# Design review: a minibinder for a lipoyl-binding domain-containing protein

The target is a lipoyl-binding domain-containing protein from Alphaproteobacteria.

Target sequence: MTDVRVPTLGESVTEATVATWFKQPGDSINIDEMLCELETDKVTVEVPSPVAGIMGEIIAQEGTVVSMDALLTTIGEGTTKNQMMKQKTRLKRKMKLELFHVQK

Starting binder sequence: SMEEKKRRVLELLRRIERILEEMIRRGELVERAANLLRKVRRFRDFAEKLNPNVPDTLEWLKRIVRGIMEEEGREIPFLEEVIRIIEEILRVLQ

In silico complex, binder last:
Amino acid sequence: MTDVRVPTLGESVTEATVATWFKQPGDSINIDEMLCELETDKVTVEVPSPVAGIMGEIIAQEGTVVSMDALLTTIGEGTTKNQMMKQKTRLKRKMKLELFHVQK
Amino acid sequence: SMEEKKRRVLELLRRIERILEEMIRRGELVERAANLLRKVRRFRDFAEKLNPNVPDTLEWLKRIVRGIMEEEGREIPFLEEVIRIIEEILRVLQ
Repeated sequence: MTDVRVPTLGESVTEATVATWFKQPGDSINIDEMLCELETDKVTVEVPSPVAGIMGEIIAQEGTVVSMDALLTTIGEGTTKNQMMKQKTRLKRKMKLELFHVQK
Repeated sequence: SMEEKKRRVLELLRRIERILEEMIRRGELVERAANLLRKVRRFRDFAEKLNPNVPDTLEWLKRIVRGIMEEEGREIPFLEEVIRIIEEILRVLQ
């Protein structure tokens, strides 16, 4: 299990907000895949994953004010590729259904 | 009611946007005002969704506005009004 933390934000920048999460808990993640976007005083900063694996729970939700080194989420060191793909497919189907309101 | 609070917050945010737009139109701190305007517009999306992080984001925005005036070393009436409006939003949300 690997922690994903707020990276260095720039000279003299100490805080940011979590602007957007691009991934959700349960997603299969590749190395360097962009997980979220942080907004600082002046610029935005994208946070890449340091490892491949399964995304854990979001610790810093959208709108949270975070500082350098704050915990954003975790990436689990994965199980076999087949097990990850089975879980990811199920989660992706569930997420698509939740986003697709026609089911109401 | 929560709908009345939401409407009040959105009205106050629009006032902030108008102040920042006026700063841009006058050429006053244009880059900083445009950056603040973008943040306020994103914040409006959070407020429409009743995001529980709204108060923390408002406090952060207030710190940014104060930082601008510290960098400039002077009072900036437009930005002081922005701070007052943010504080009113915080009162509505308490």

All structures and outcomes here come from computation, and none has been measured.

## Helices 2 and 3 and the target's acidic residues

The first mutant is R32D+F46H, both in binder helix 2. R32 only grazes target D41 and K42, while F46 rests against target G63. The mutant is a poorer predicted binder, so the starting design remains the parent sequence. It cannot be placed reliably on the target. An aspartate near target D41 could be repelled, and histidine could cover the glycine less well, but the pair does not separate these effects.

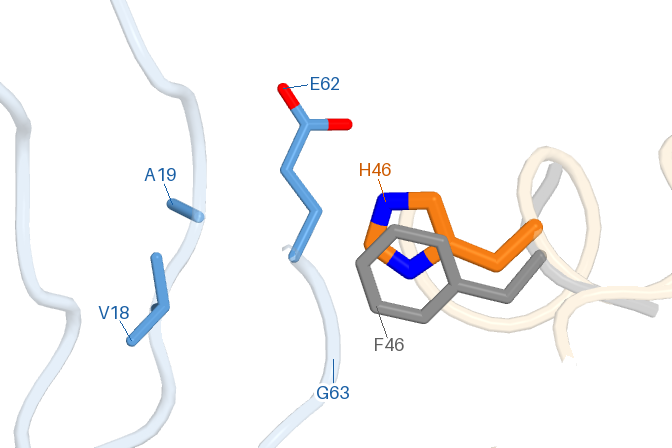
F46H laid onto the parent's pose, with the old side chain in gray, the new one in orange and target V18, A19, E62 and G63 in blue. Each close-up shows one of several predicted models, with close polar atoms joined by dashes; some don't hold up in repeat predictions, and the text doesn't count them.

R63E reverses the charge of a helix 3 residue that forms a salt bridge with target E15. This mutant is expected to be a weaker binder and is dropped. No dependable binding mode emerges, probably because an attractive pair has become two neighboring carboxylates.

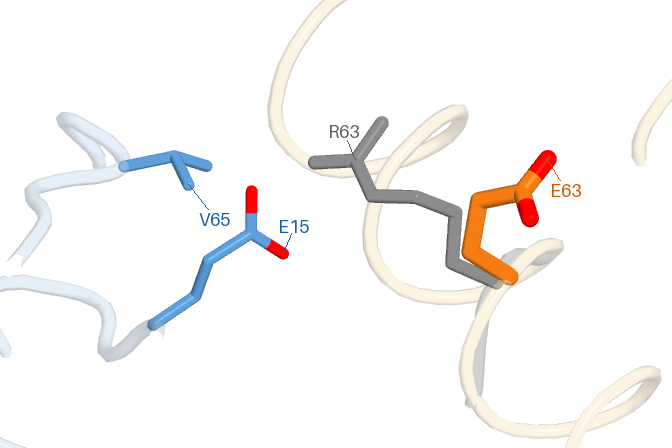
R63E overlaid on the parent's pose, beside target E15 and V65.

R38N replaces a helix 2 arginine that forms a salt bridge with target E39. Predicted binding is about the same, and the parent sequence keeps R38. The asparagine makes no lasting contact with the target. The bridge may be dispensable because binder K39 and R42 also pair with that glutamate.

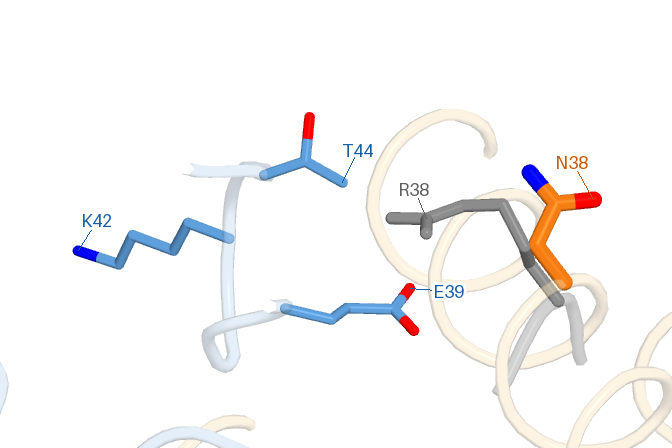
R38N with target E39, K42 and T44.

## Helix 3 and the target strands at T17 and V65

D56Q changes a helix 3 aspartate that only brushes target V65. The mutant is a better predicted binder and becomes the parent sequence. Q56 lies against target T64 and V65 and forms a hydrogen bond to the V65 backbone. Its extra methylene probably supplies the reach to meet this strand, and removing a negative charge may also help against an acidic target.

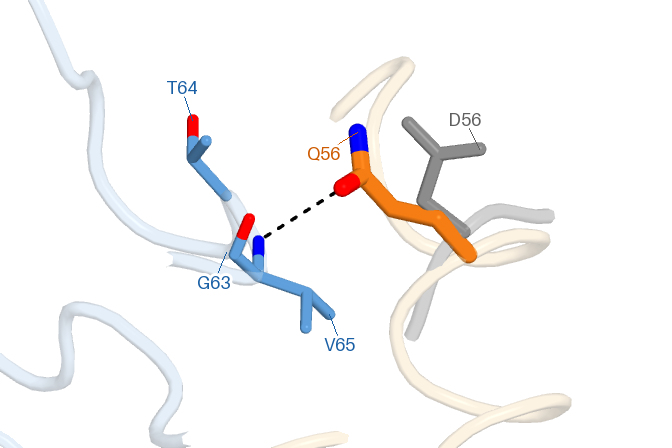
D56Q beside target G63, T64 and V65.

One helical turn along, W60K replaces a tryptophan that spreads across target E15, A16, T17, E39, T40 and V65. The result is expected to be a far weaker binder, and W60 stays. The mutant has no reliable position on the target. Although lysine complements the nearby glutamates in charge, its thin, flexible chain probably cannot stand in for the broad indole ring.

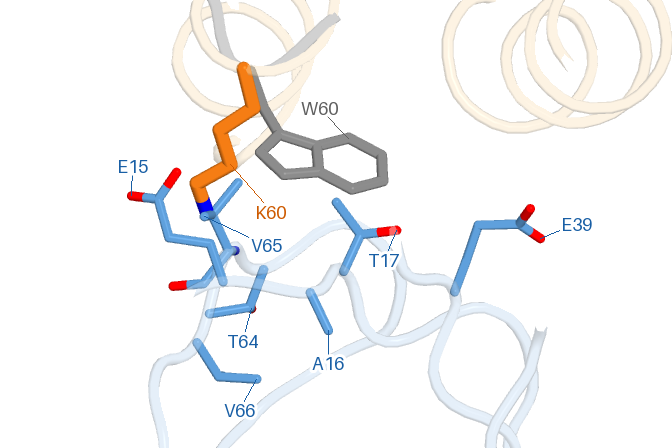
W60K overlaid on the parent's pose, among target residues including E15, T17, E39 and V65.

Q56L puts leucine in place of the glutamine that contacts target T64 and V65 and bonds to the V65 backbone. It gives a poorer predicted binder, so the parent sequence retains Q56. The leucine makes only glancing contact with target V65. It cannot form the hydrogen bond, but the more telling loss may be the packing, since its shorter, branched shape seems to fit the strand less well.

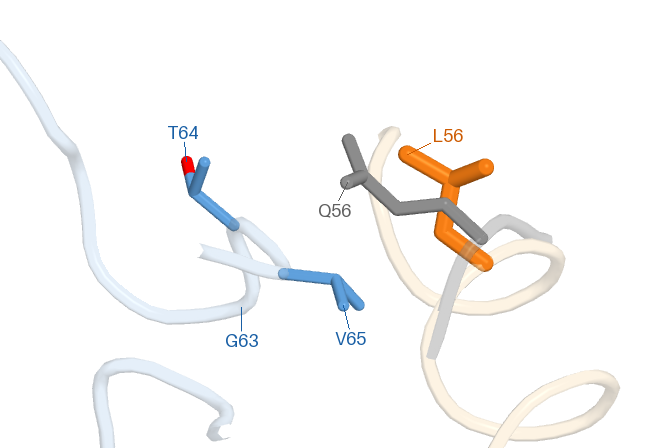
Q56L beside target G63, T64 and V65.

## The target's 39–42 and 61–64 segments

R38E+K39P alters adjacent residues in helix 2. Both form salt bridges with target E39, and K39 also lies along target E39 and D41 while hydrogen bonding to the backbone of T40 and D41. The mutant is a far poorer predicted binder, and neither mutation is kept. Its placement is uncertain. Proline cannot make the lysine's bonds and may distort the helix, while glutamate brings a like charge toward target E39. Either or both could be responsible.

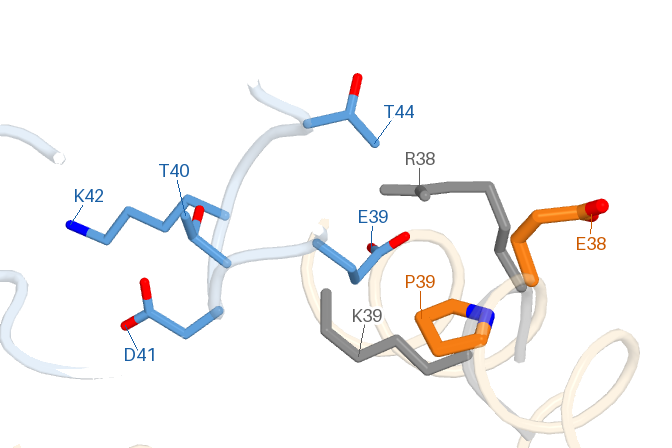
R38E+K39P overlaid on the parent's pose, with target E39, T40, D41, K42 and T44.

W60H puts a smaller aromatic ring where tryptophan spans target residues 15–17, E39, T40 and V65. A much weaker binder is expected, and the parent sequence is unchanged. No convincing complex is found. With lysine and histidine both falling short, the site appears to need the size and hydrophobic surface of the indole.

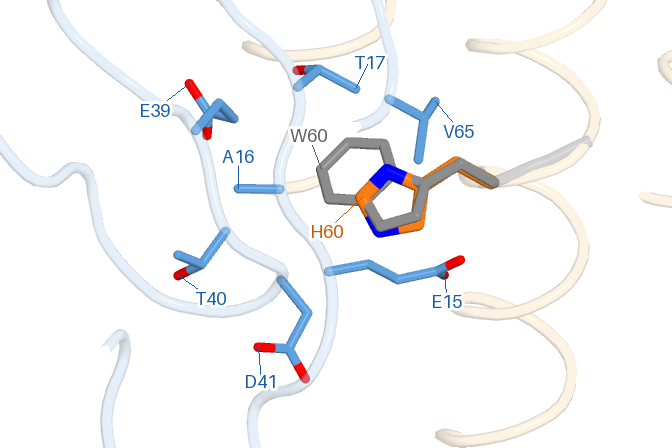
W60H overlaid on the parent's pose, among target residues including E15, T17, E39, T40 and V65.

F46H is now made alone, at a helix 2 phenylalanine that touches target E62 and G63 in this parent sequence. The mutant is a far poorer predicted binder and is set aside. Its contacts cannot be assigned with confidence. Glycine leaves the target backbone exposed for a flat, nonpolar ring to cover, and the smaller, more polar imidazole probably does this poorly.

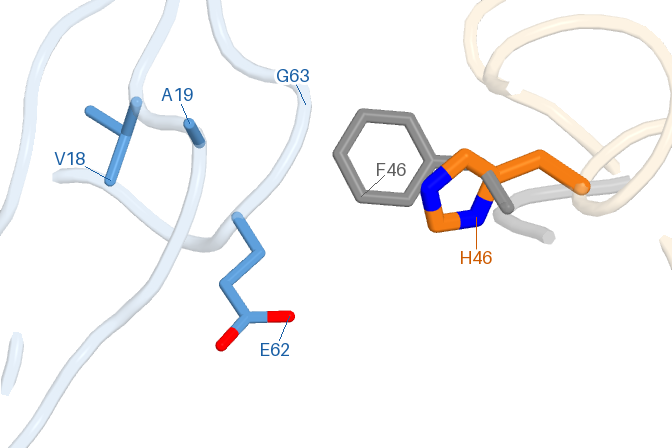
F46H with target V18, A19, E62 and G63.

N53Y+R63L changes two positions in helix 3. N53 sits against target G63 and hydrogen bonds to T64 and the E62 backbone, while binder R63 pairs with target E15. This mutant is expected to be a much weaker binder and is not carried forward. It settles into no clear orientation. Tyrosine may be too bulky for the asparagine's place, and leucine cannot make a salt bridge, but the share of each is unknown.

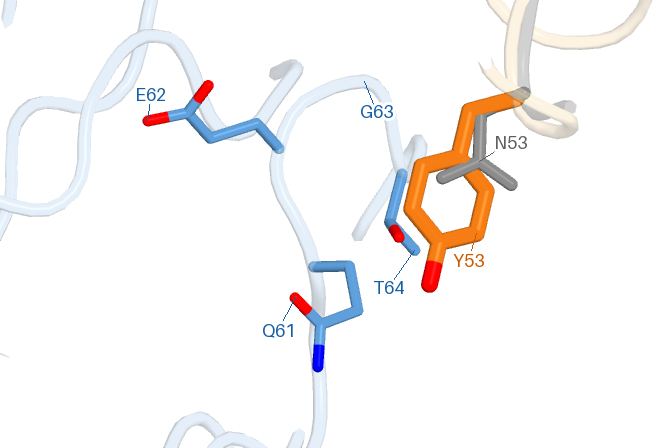
N53Y overlaid on the parent's pose, with target Q61, E62, G63 and T64.

F46A cuts the ring that covers target E62 and G63 back to a methyl group. The outcome is a far poorer predicted binder, so F46 remains. There is no trustworthy complex to inspect. Alanine is nonpolar and suits helices, which points to the missing ring surface as the likely cause.

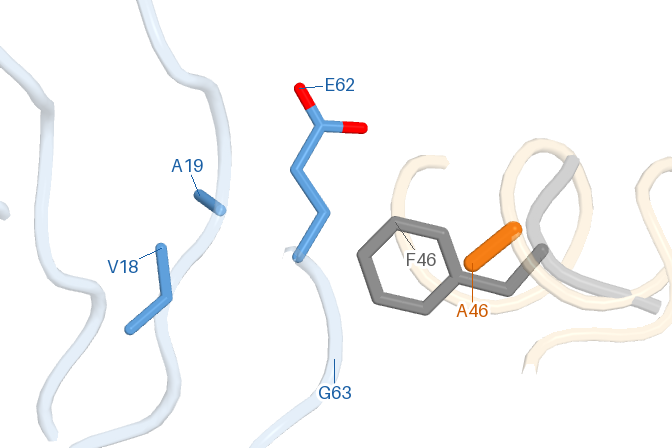
F46A with target V18, A19, E62 and G63.

I64V removes one carbon from a helix 3 side chain that leans on target D41. The mutant is expected to be a far stronger binder and becomes the parent sequence, which now carries D56Q+I64V. V64 still touches target D41. Elsewhere, binder W60 loses contact with target A16, and binder E71 comes close to the like charge of target D41. These contacts do not explain the gain.

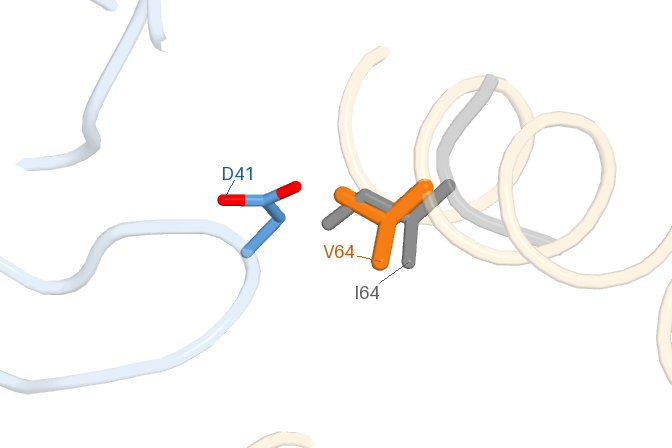
I64V next to target D41.

F46H is tried on the new parent sequence, where the phenylalanine meets target A19 as well as E62 and G63. Again the mutant is a much poorer predicted binder and is dropped. H46 touches only target G63. Binder N53 also loses its bond to the target E62 backbone, and binder Q56 and W60 lose their packing against target T64 and E39, respectively. The phenyl ring therefore seems to help seat the neighboring helix too.

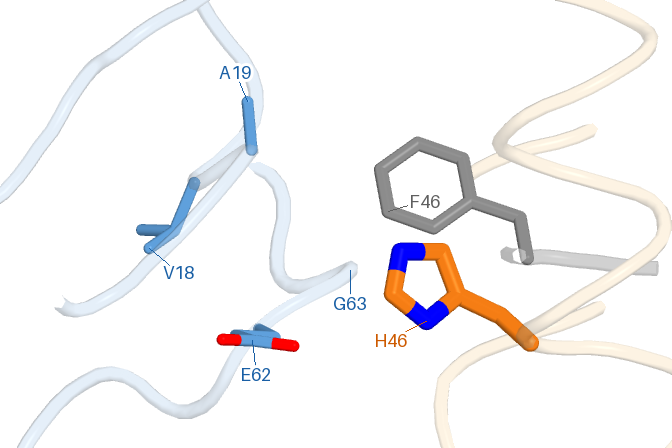
F46H in the V64 background, with target V18, A19, E62 and G63.

## The two ends of helix 3

N53D+E71T changes residues far apart along the helix. N53 bonds to the target E62 backbone and touches G63, while E71 forms a salt bridge with target K42 and lies near D41. Together the mutations give a far weaker expected binder, and both are discarded. The mutant's position is unresolved. Aspartate lacks the amide's hydrogen bond donor and adds negative charge near target E62, while threonine gives up the salt bridge, so either could contribute.

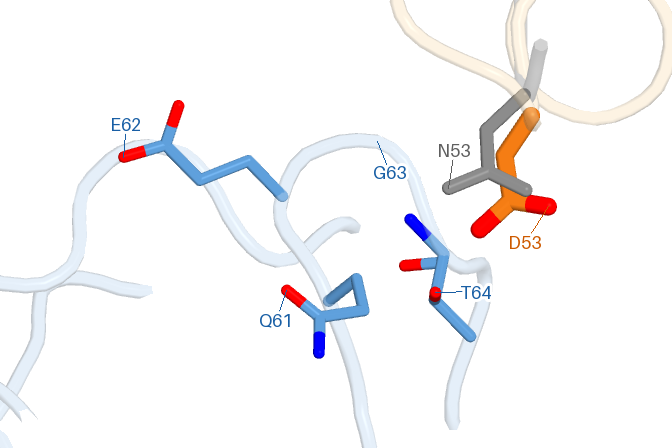
N53D overlaid on the parent's pose, with target Q61, E62, G63 and T64.

N53L changes only the asparagine that contacts target G63 and the E62 backbone, substituting a nonpolar side chain of similar size. It is a far poorer predicted binder, and the parent sequence keeps N53. Leucine finds no stable contact. Binder N51 loses its own bond to the target E62 backbone, and binder Q56 loses both its contact with target T64 and its bond to V65. The asparagine's amide probably anchors this group of interactions.

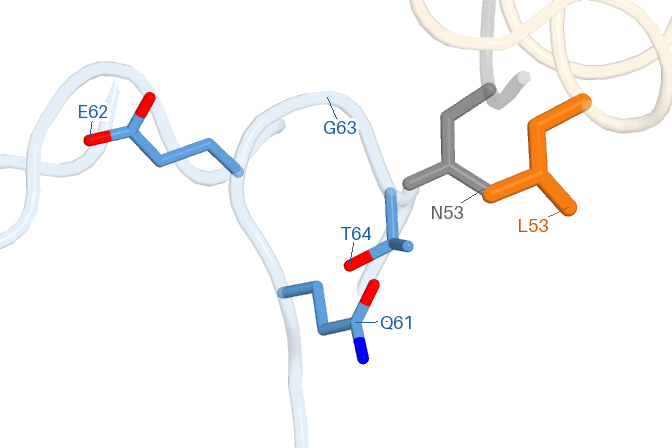
N53L with target Q61, E62, G63 and T64.

F43I+G67R combines a mutation in helix 2, where F43 lightly touches target T17, with one in helix 3, where G67 has no consistent target contact. The mutant is expected to be a much stronger binder, and both mutations join the parent sequence. I43 makes no persistent contact, whereas R67 forms salt bridges with target E15 and D41. Binder E71 is no longer close to target D41, and binder R38 loses its bridge to target E39. The new bridges are a plausible source of the gain, and replacing glycine may steady the helix, but neither mutation is tested alone.

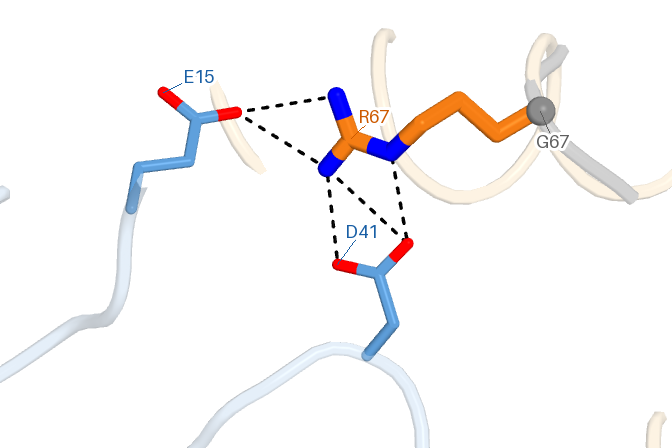
G67R with target E15 and D41.

Q56M exchanges the glutamine lying on target T64 and V65, with its bond to the V65 backbone, for methionine. The mutant is a comparable predicted binder, so Q56 stays. M56 keeps both packing contacts without the hydrogen bond. Given the poorer results for aspartate and leucine in earlier backgrounds, a long, unbranched side chain seems to matter more here than the bond.

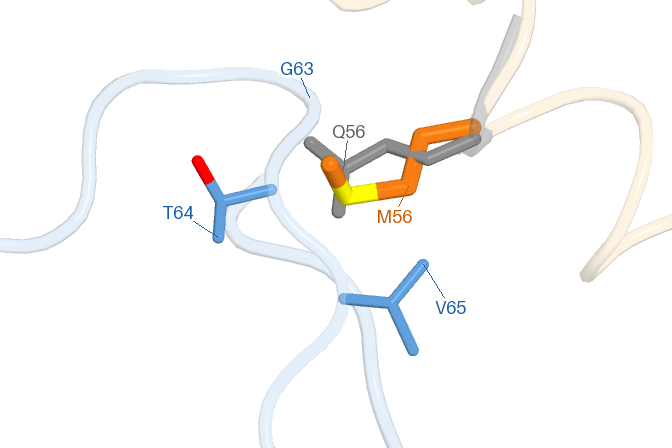
Q56M beside target G63, T64 and V65.

## The whole interface

The best design carries F43I+D56Q+I64V+G67R. It is a far better predicted binder than the starting design, and its interface is modelled with confidence.

Final binder sequence: SMEEKKRRVLELLRRIERILEEMIRRGELVERAANLLRKVRRIRDFAEKLNPNVPQTLEWLKRVVRRIMEEEGREIPFLEEVIRIIEEILRVLQ

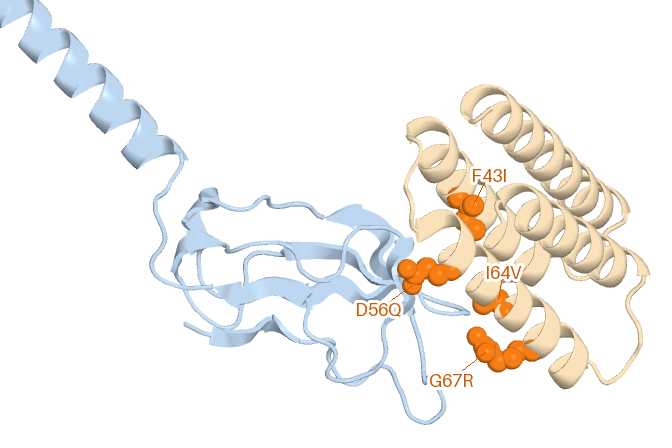
The final complex, with the target in pale blue, the binder in pale orange and the side chains that differ from the start as orange spheres.

The predictions favor an interface built on two large aromatic residues: binder F46 over target A19, E62 and G63, and binder W60 across target E15, T17, E39, T40 and V65. They also favor asparagine at binder position 53, bonding to the target E62 backbone, and a long, unbranched residue such as glutamine or methionine at 56. Valine is preferred to isoleucine at 64, for reasons that remain unclear.

Around this core, the favored design meets acidic residues with positive charge. Binder K39 and R42 pair with target E39, binder R63 with target E15, and binder R67, tested only alongside I43, with target E15 and D41. The salt bridge from binder R38 appears optional.

In the binder, the predictions argue against smaller or more polar side chains at 46 and 60, leucine at 53 or 56, and a negative charge at 63. Proline at 39, acidic residues at 32 or 38, and tyrosine or aspartate at 53 also look unfavorable, though that evidence comes only from double mutants.